Mutating a minibinder against a Marinilactibacillus DUF2507 protein

The target is a DUF2507 domain-containing protein from Marinilactibacillus.

Target sequence: MAEELPKNASLDAILLLRDQLLENLLGEEIDDILYWAGKELARQKHAHSVNDLPAMFDLFSFGTLTLENQRKHKLEYRLTGEVVEERLNHHSSASFALETGYLAQQLQVIDQIYTEAIYEVKVRKKEVWITVQSDPKEPLS

Starting minibinder: MRRRSRFSSKKDREREEKREELLEELEEAIELLEKLKDAAVKNGDVDPKTRFLFELQIRLFEIVYDVISR

Predicted starting complex, target first:
């Protein structure tokens, strides 16, 4: 056994290493690429209903997902919790595009309405806000 | 990669070379994550959630690889 291999890795360390690797590799395109990857992850790990989404986010250590505002075609979610705080404490420009694309794709499939989303980091509050917009006039896919 | 330049394709060749380099680095990152997961499992008490999250990160990198490789 090589002495330099880790004996144990904590959840926080795994996620911080991931953030560092992805930023180094993807550079300026990180948000675009991770948004697409989040949609693909959603296709592979789908939720059964809107009510399952907070549990999925907890399971994947994306953070605590809370629906804060709802309009007919617009949802505002807040993403919080220790994992979000730790990622932002370590790297204030950490990307949350993966979580955003995952959420958009799950809602598109559940609601059967064309759906996209964007995120904004509230660095001082250590929160992420995700705005989801749908458009029933657009064809799916 | 052997250069096959034409008067209009310099940007295309540079873009393809950067993409190939990125894919190689992603493969190396995936191999590293697999080794870290294997070492953690071999060394003992990796709880099921930690193992699942390792596997999820590896799956994420595989998805990113696939997105870029298209």

All structures and changes in binding described here are predictions, not measurements.

Step 1 mutates the binder's phenylalanine 54 to tyrosine and arginine 59 to isoleucine. Computed binding goes down. Tyr54 still rests on target Ile14, but Ile59 cannot make arginine's hydrogen bond to target Gln44, and binder Gln57 loses its bond to target Arg18. These polar losses may outweigh the packing gained elsewhere. The starting design remains the incumbent, the best so far.

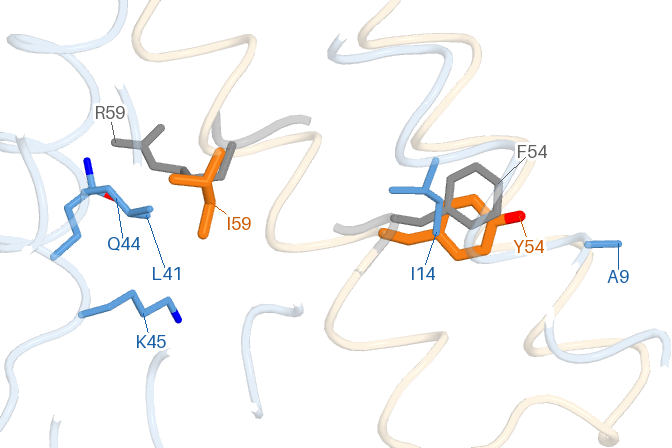
Phenylalanine 54 to tyrosine and arginine 59 to isoleucine, with old side chains gray, new ones orange, and target residues including Ile14 and Gln44 blue. These views use one predicted model apiece and draw its polar contacts as dashes; the text goes by what most predictions agree on, which may be fewer bonds.

Step 2 changes leucine 36 to alanine and isoleucine 68 to arginine, giving a far poorer predicted binder. Leu36 only grazed target Leu17, while Ile68 lay against target Ile33. A charge may suit that hydrophobic contact badly, but the mutant cannot be placed reliably, so its contacts are unknown.

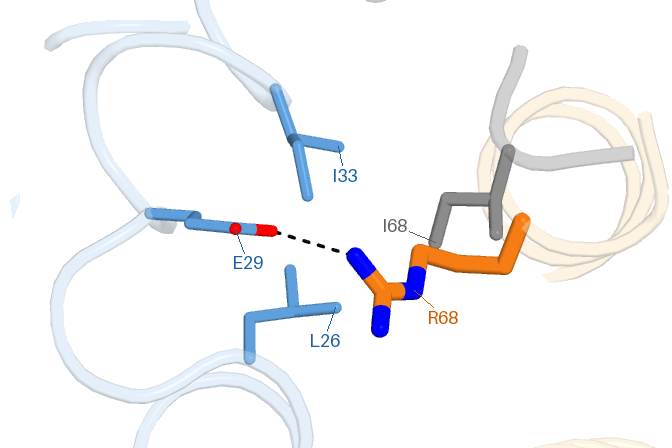
Isoleucine 68 to arginine, with target Leu26, Glu29 and Ile33.

In step 3, leucine 53 goes to phenylalanine and glutamine 57 to valine. Predicted affinity decreases sharply, and no dependable complex emerges. Leu53 fitted against target Leu11, Phe60 and Ser61, where a rigid ring may be awkward. Valine also lacks the amide through which Gln57 bonded to target Arg18. Either change could be responsible.

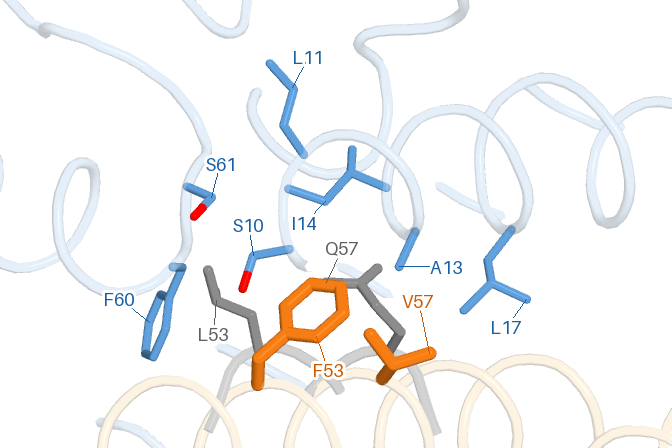
Leucine 53 to phenylalanine and glutamine 57 to valine, with target Leu11, Ile14 and Phe60.

Step 4 pairs phenylalanine 52 to histidine with leucine 60 to glutamate. The mutant badly underperforms in silico, and its position on the target is uncertain. Phe52 covered target Leu59 and Phe60, and Leu60 met target Arg18 and Leu98. Burying polar groups there probably costs more in lost hydration than the nearby arginine can repay.

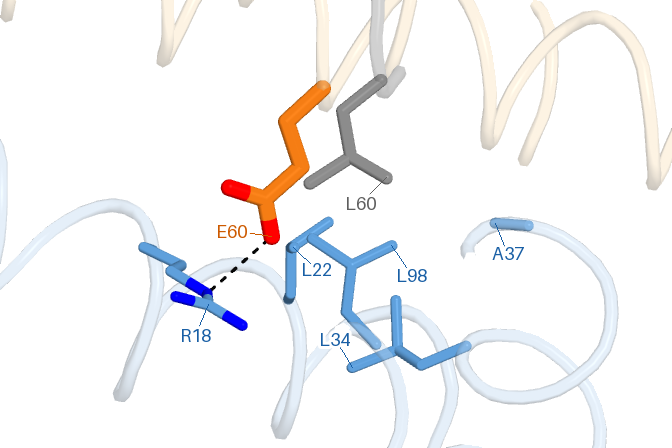
Leucine 60 to glutamate, with target Arg18, Leu22 and Leu98.

Step 5 takes glutamine 57 to tyrosine and phenylalanine 61 to leucine, and is expected to give a weaker binder. Tyr57 spreads over target Ile14, Leu17 and Arg18 without the old hydrogen bond. Leu61 keeps target Leu22 and adds Leu17, but leaves Arg18 and Leu21. The binder shifts and sheds packing at its positions 22, 53 and 54, suggesting that the pair disturbs the wider fit.

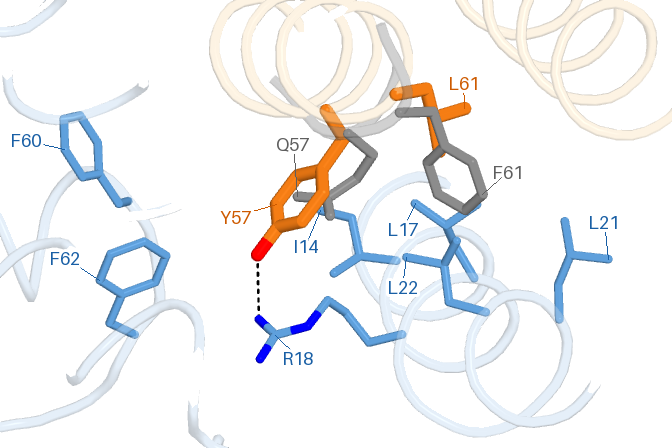
Glutamine 57 to tyrosine and phenylalanine 61 to leucine, with target Leu17, Arg18 and Leu22.

Step 6 mutates phenylalanine 54 to isoleucine and arginine 59 to valine. Predicted affinity decreases. Ile54 keeps contact with target Ile14, but the short Val59 hardly reaches target Leu41 and Gln44. As in step 1, the hydrogen bonds to target Gln44 and Arg18 disappear, apparently with too little to replace them.

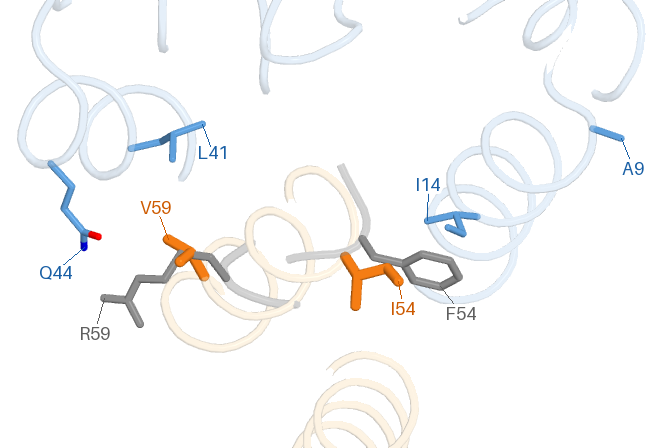
Phenylalanine 54 to isoleucine and arginine 59 to valine, with target Ile14, Leu41 and Gln44.

Step 7 changes glutamate 55 to lysine and leucine 60 to isoleucine. Computed binding goes up. Neither residue at 55 makes a lasting target contact, and Ile60 stays on target Leu98 while giving up Arg18. The contacts do not explain the gain, which could reflect the charge reversal or isoleucine's shape. Both mutations carry forward in the new incumbent.

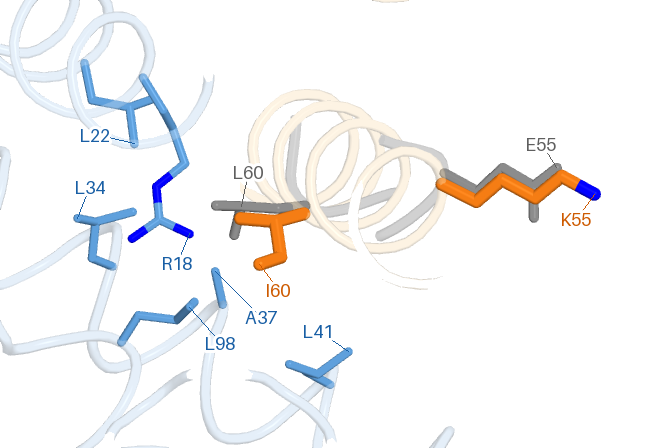
Leucine 60 to isoleucine and glutamate 55 to lysine, with target Arg18, Leu41 and Leu98.

With alanine 29 to glycine and arginine 59 to tyrosine, step 8 produces a much poorer predicted binder. Tyr59 trades the hydrogen bond for packing against target Leu41 and Gln44, and Gly29 loses a faint contact with target Leu21. These changes seem small for such a drop. Glycine's flexibility may destabilize the binder's first helix, though that effect is not isolated.

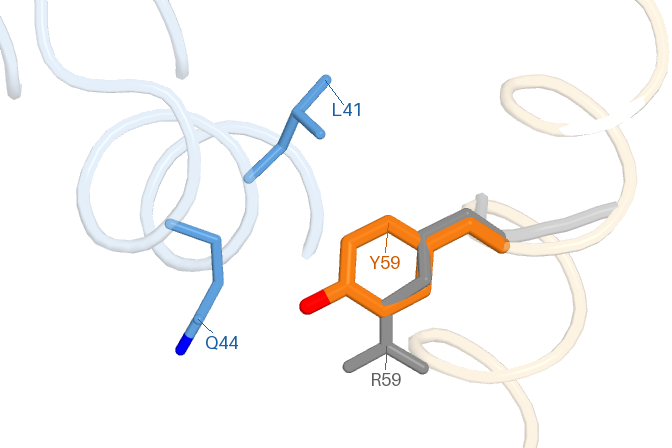
Arginine 59 to tyrosine, with target Leu41 and Gln44.

Step 9 combines lysine 49 to proline with isoleucine 63 to aspartate, and computed binding goes down steeply. Ile63 sat among target Ala37, Glu40, Leu41 and Gln44. Asp63 hydrogen-bonds to Gln44 and the Leu41 backbone, but brings a negative charge close to Glu40, which probably repels it. Binder position 49 makes only glancing contact before and after, although proline could alter the backbone. The binder also moves on the target.

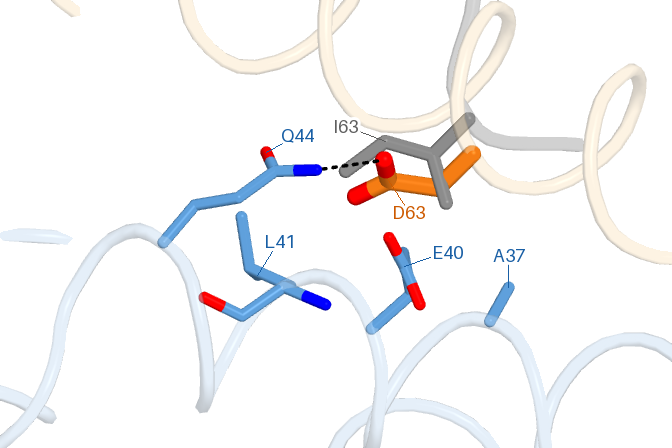
Isoleucine 63 to aspartate, with target Ala37, Glu40, Leu41 and Gln44.

In step 10, leucine 22 goes to phenylalanine and leucine 53 to methionine. This design is expected to be a far weaker binder. Phe22 loses leucine's close fit against target Leu25 and Leu26, and Met53 keeps target Leu11 but leaves Phe60 and Ser61. The binder shifts, and its Gln57 no longer bonds to target Arg18. Both replacements are hydrophobic, so shape is the likelier problem.

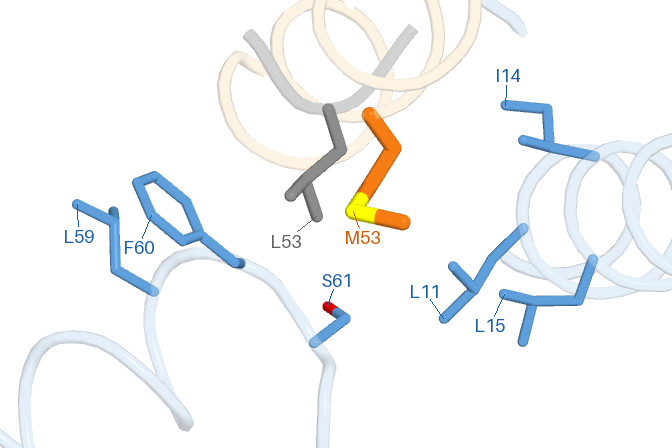
Leucine 53 to methionine, with target Leu11, Phe60 and Ser61.

Step 11 mutates arginine 59 to glutamate and phenylalanine 61 to leucine. Predicted affinity is about unchanged, so the incumbent stays. Glu59 replaces the hydrogen bond to target Gln44 with a salt bridge to target Lys45, while Leu61 holds target Arg18 and Leu22 but loses Leu21. Position 59 seems to accept either charge given a partner, although a gain and a loss could be cancelling.

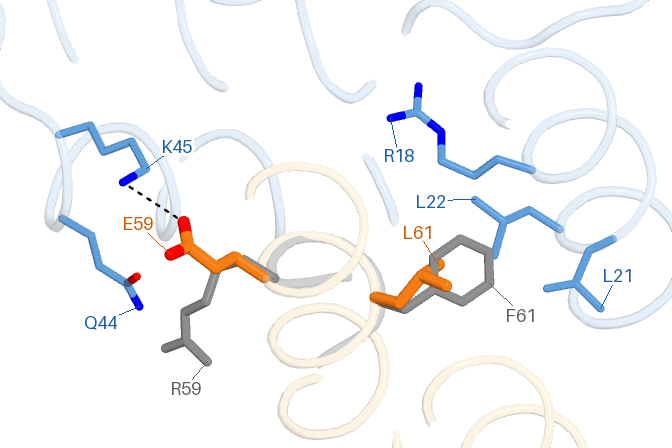
Phenylalanine 61 to leucine and arginine 59 to glutamate, with target Arg18, Leu22, Gln44 and Lys45.

Step 12 tries phenylalanine 54 to tyrosine with phenylalanine 61 to leucine, and roughly matches the incumbent in silico. Tyr54 keeps target Ile14 but leaves Ser10, and Leu61 only brushes target Leu22. Binder Ile60 picks up target Leu41, which may compensate. Neither phenylalanine appears indispensable.

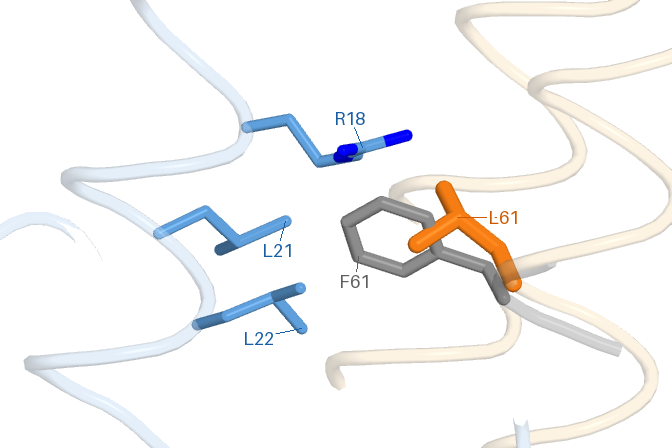
Phenylalanine 61 to leucine, with target Arg18, Leu21 and Leu22.

Step 13 changes leucine 53 to glutamine and isoleucine 60 to valine. Computed binding holds about level. Gln53 lies along target Leu11, Ile14 and Leu15, and hydrogen-bonds to Ser61 and the Phe60 backbone where leucine simply packed. Val60 retains target Leu98. Those bonds plausibly offset the cost of putting an amide in the interface.

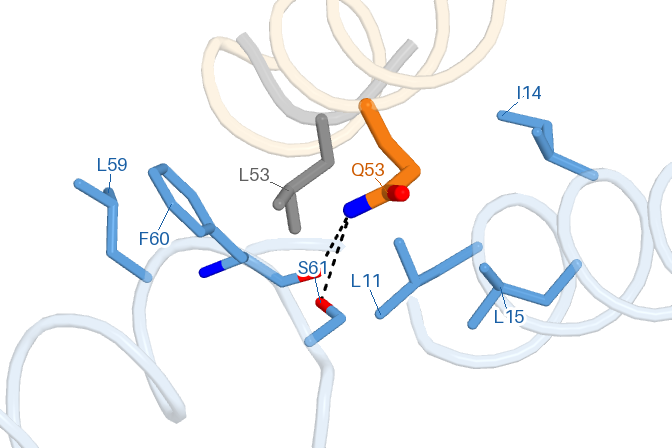
Leucine 53 to glutamine, with target Leu11, Ile14, Phe60 and Ser61.

Step 14 takes phenylalanine 54 to methionine and arginine 59 to tyrosine, yielding a comparable predicted binder. Met54 adds target Leu11 to Ser10 and Ile14. Tyr59 leans on target Leu41 without bonding to Gln44, and binder Leu36 and Thr50 gain contacts. Since tyrosine is tolerated here, suspicion for step 8 falls more on the glycine, though Met54 could be masking a cost.

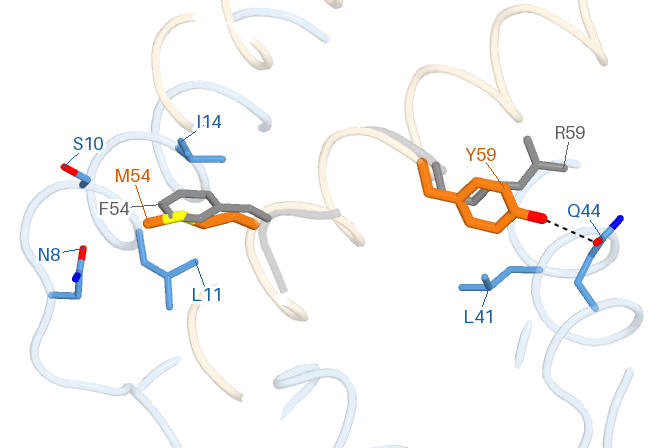
Phenylalanine 54 to methionine and arginine 59 to tyrosine, with target Leu11, Ile14 and Leu41.

Step 15 pairs glutamate 25 to leucine with isoleucine 60 to arginine. Predicted affinity decreases greatly, and there is no trustworthy bound arrangement to inspect. Binder Glu25 had rested on target Leu25, and Ile60 on target Leu98. Together with step 4, this suggests that position 60 rejects charge of either sign, though each case includes another mutation.

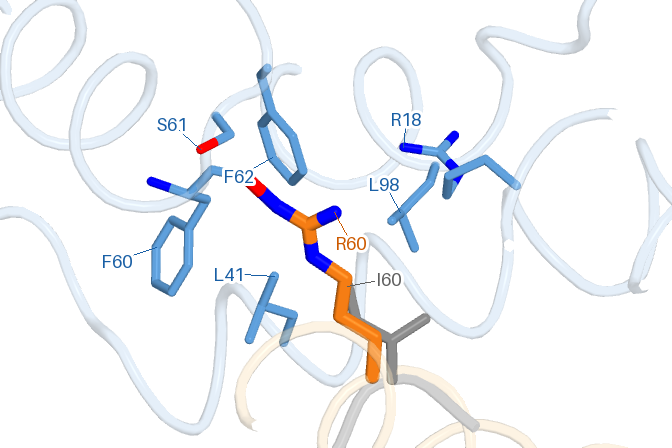
Isoleucine 60 to arginine, with target Arg18, Leu41 and Leu98.

In step 16, leucine 53 goes to isoleucine and isoleucine 68 to valine. The mutant outperforms the incumbent in silico. Ile53 keeps target Phe60 and exchanges Leu11 and Ser61 for Ser10 and Ile14, while Val68 stays on target Ile33. Binder Thr50 gains target Ala9 and Ser10, and binder Phe54 moves from target Ile14 to Leu17, though binder Leu26 and Gln57 lose some packing. This rearrangement may underlie the gain, but neither mutation can be credited alone. Both join the incumbent.

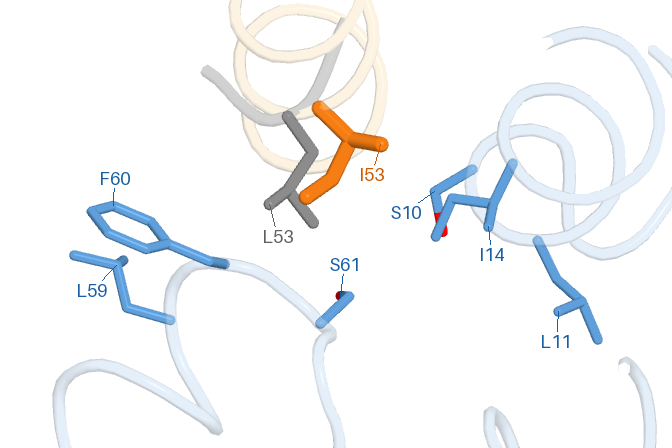
Leucine 53 to isoleucine, with target Ser10, Ile14 and Phe60.

Step 17 mutates leucine 33 to asparagine and leucine 56 to asparagine. The result is a much poorer predicted binder. Asn33 still meets target Leu17, and Asn56 keeps target Phe60 but loses Leu41. Binder Thr50 lets go of target Ala9 and Ser10, and binder Ile53 of target Phe60. Small polar amides probably cover these nonpolar surfaces poorly, even where contact persists.

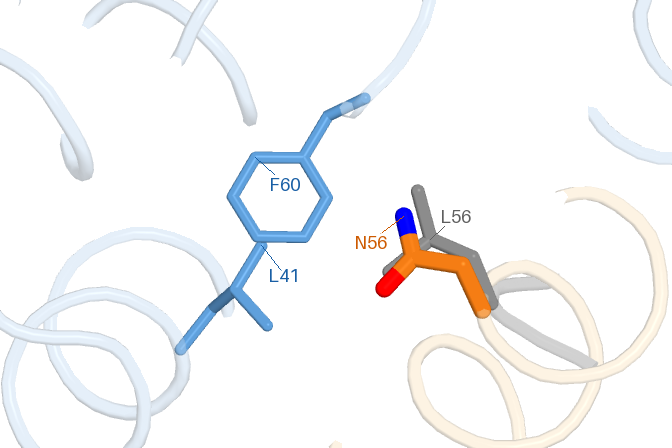
Leucine 56 to asparagine, with target Leu41 and Phe60.

Step 18 changes leucine 22 to valine and valine 68 to lysine, and computed binding goes down. The shorter Val22 scarcely reaches target Leu25 and Leu26, and Lys68 leaves target Ile33 for a salt bridge with Glu29. The ion pair apparently does not make up for the lost hydrophobic packing.

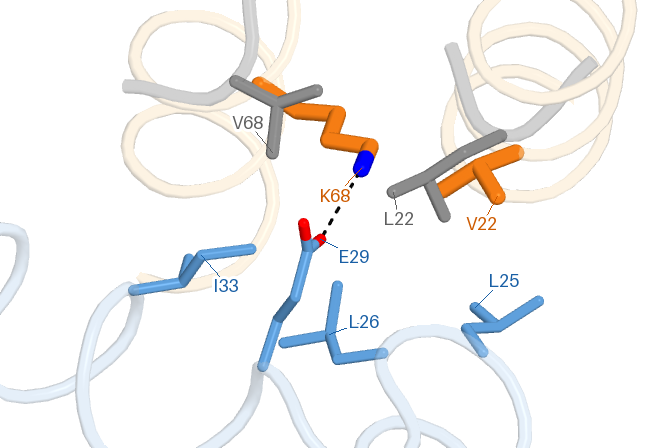
Leucine 22 to valine and valine 68 to lysine, with target Leu25, Leu26, Glu29 and Ile33.

Step 19 combines leucine 33 to valine with isoleucine 60 to valine. Predicted affinity stays much the same, and the incumbent is kept. Val33 still contacts target Leu17 and Val60 target Leu98, while binder Phe54, Gln57 and Val64 gain packing. Both sites seem to tolerate a smaller side chain that remains hydrophobic.

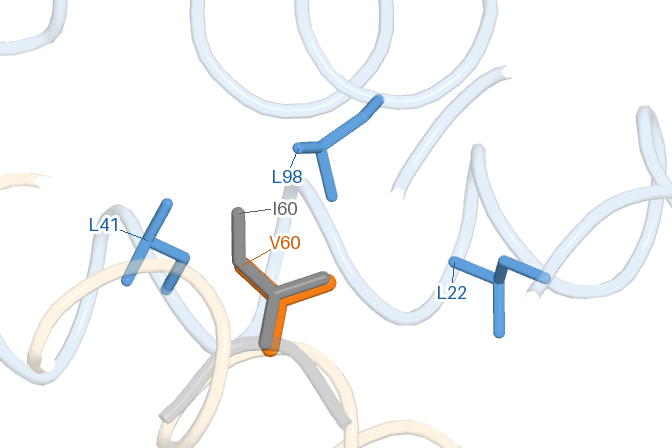
Isoleucine 60 to valine, with target Leu22, Leu41 and Leu98.

The best design overall is the incumbent from step 16, a better predicted binder than the start, with a confidently modelled interface. It carries leucine 53 to isoleucine, glutamate 55 to lysine, leucine 60 to isoleucine and isoleucine 68 to valine.

Final sequence: MRRRSRFSSKKDREREEKREELLEELEEAIELLEKLKDAAVKNGDVDPKTRFIFKLQIRIFEIVYDVVSR

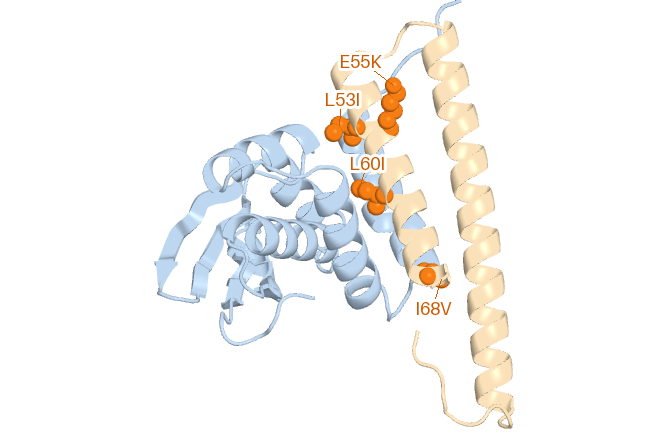
The final complex, with the target pale blue, the binder pale orange, and side chains that differ from the start as orange spheres.

The predictions favor a binder whose second helix presents a continuous hydrophobic face. Binder Phe52, Ile53 and Leu56 gather around target Phe60. Binder Ile60 meets target Leu98, Phe61 and Val64 cover the target's leucines 17, 21, 22 and 26, and Ile63 lies against target Ala37, Glu40, Leu41 and Gln44. At the helix end, binder Val67 and Val68 reach target Trp36 and Ile33. The first helix adds Leu22, favored over valine or phenylalanine against target Leu25 and Leu26, and leucine or valine at 33 against target Leu17.

Branched aliphatic residues are favored at binder positions 53, 60 and 68, although a hydrogen-bonded glutamine is tolerated at 53. Positions 54 and 61 allow some variation, and 59 seems to suit side chains long enough to engage target Leu41, Gln44 or Lys45. Because the mutations come in pairs, individual preferences remain inferences. With that limit, the predictions argue against charge at binder positions 60, 63 and 68, asparagine at 33 and 56, short branched residues at 59, phenylalanine or methionine at 53, and glycine at 29.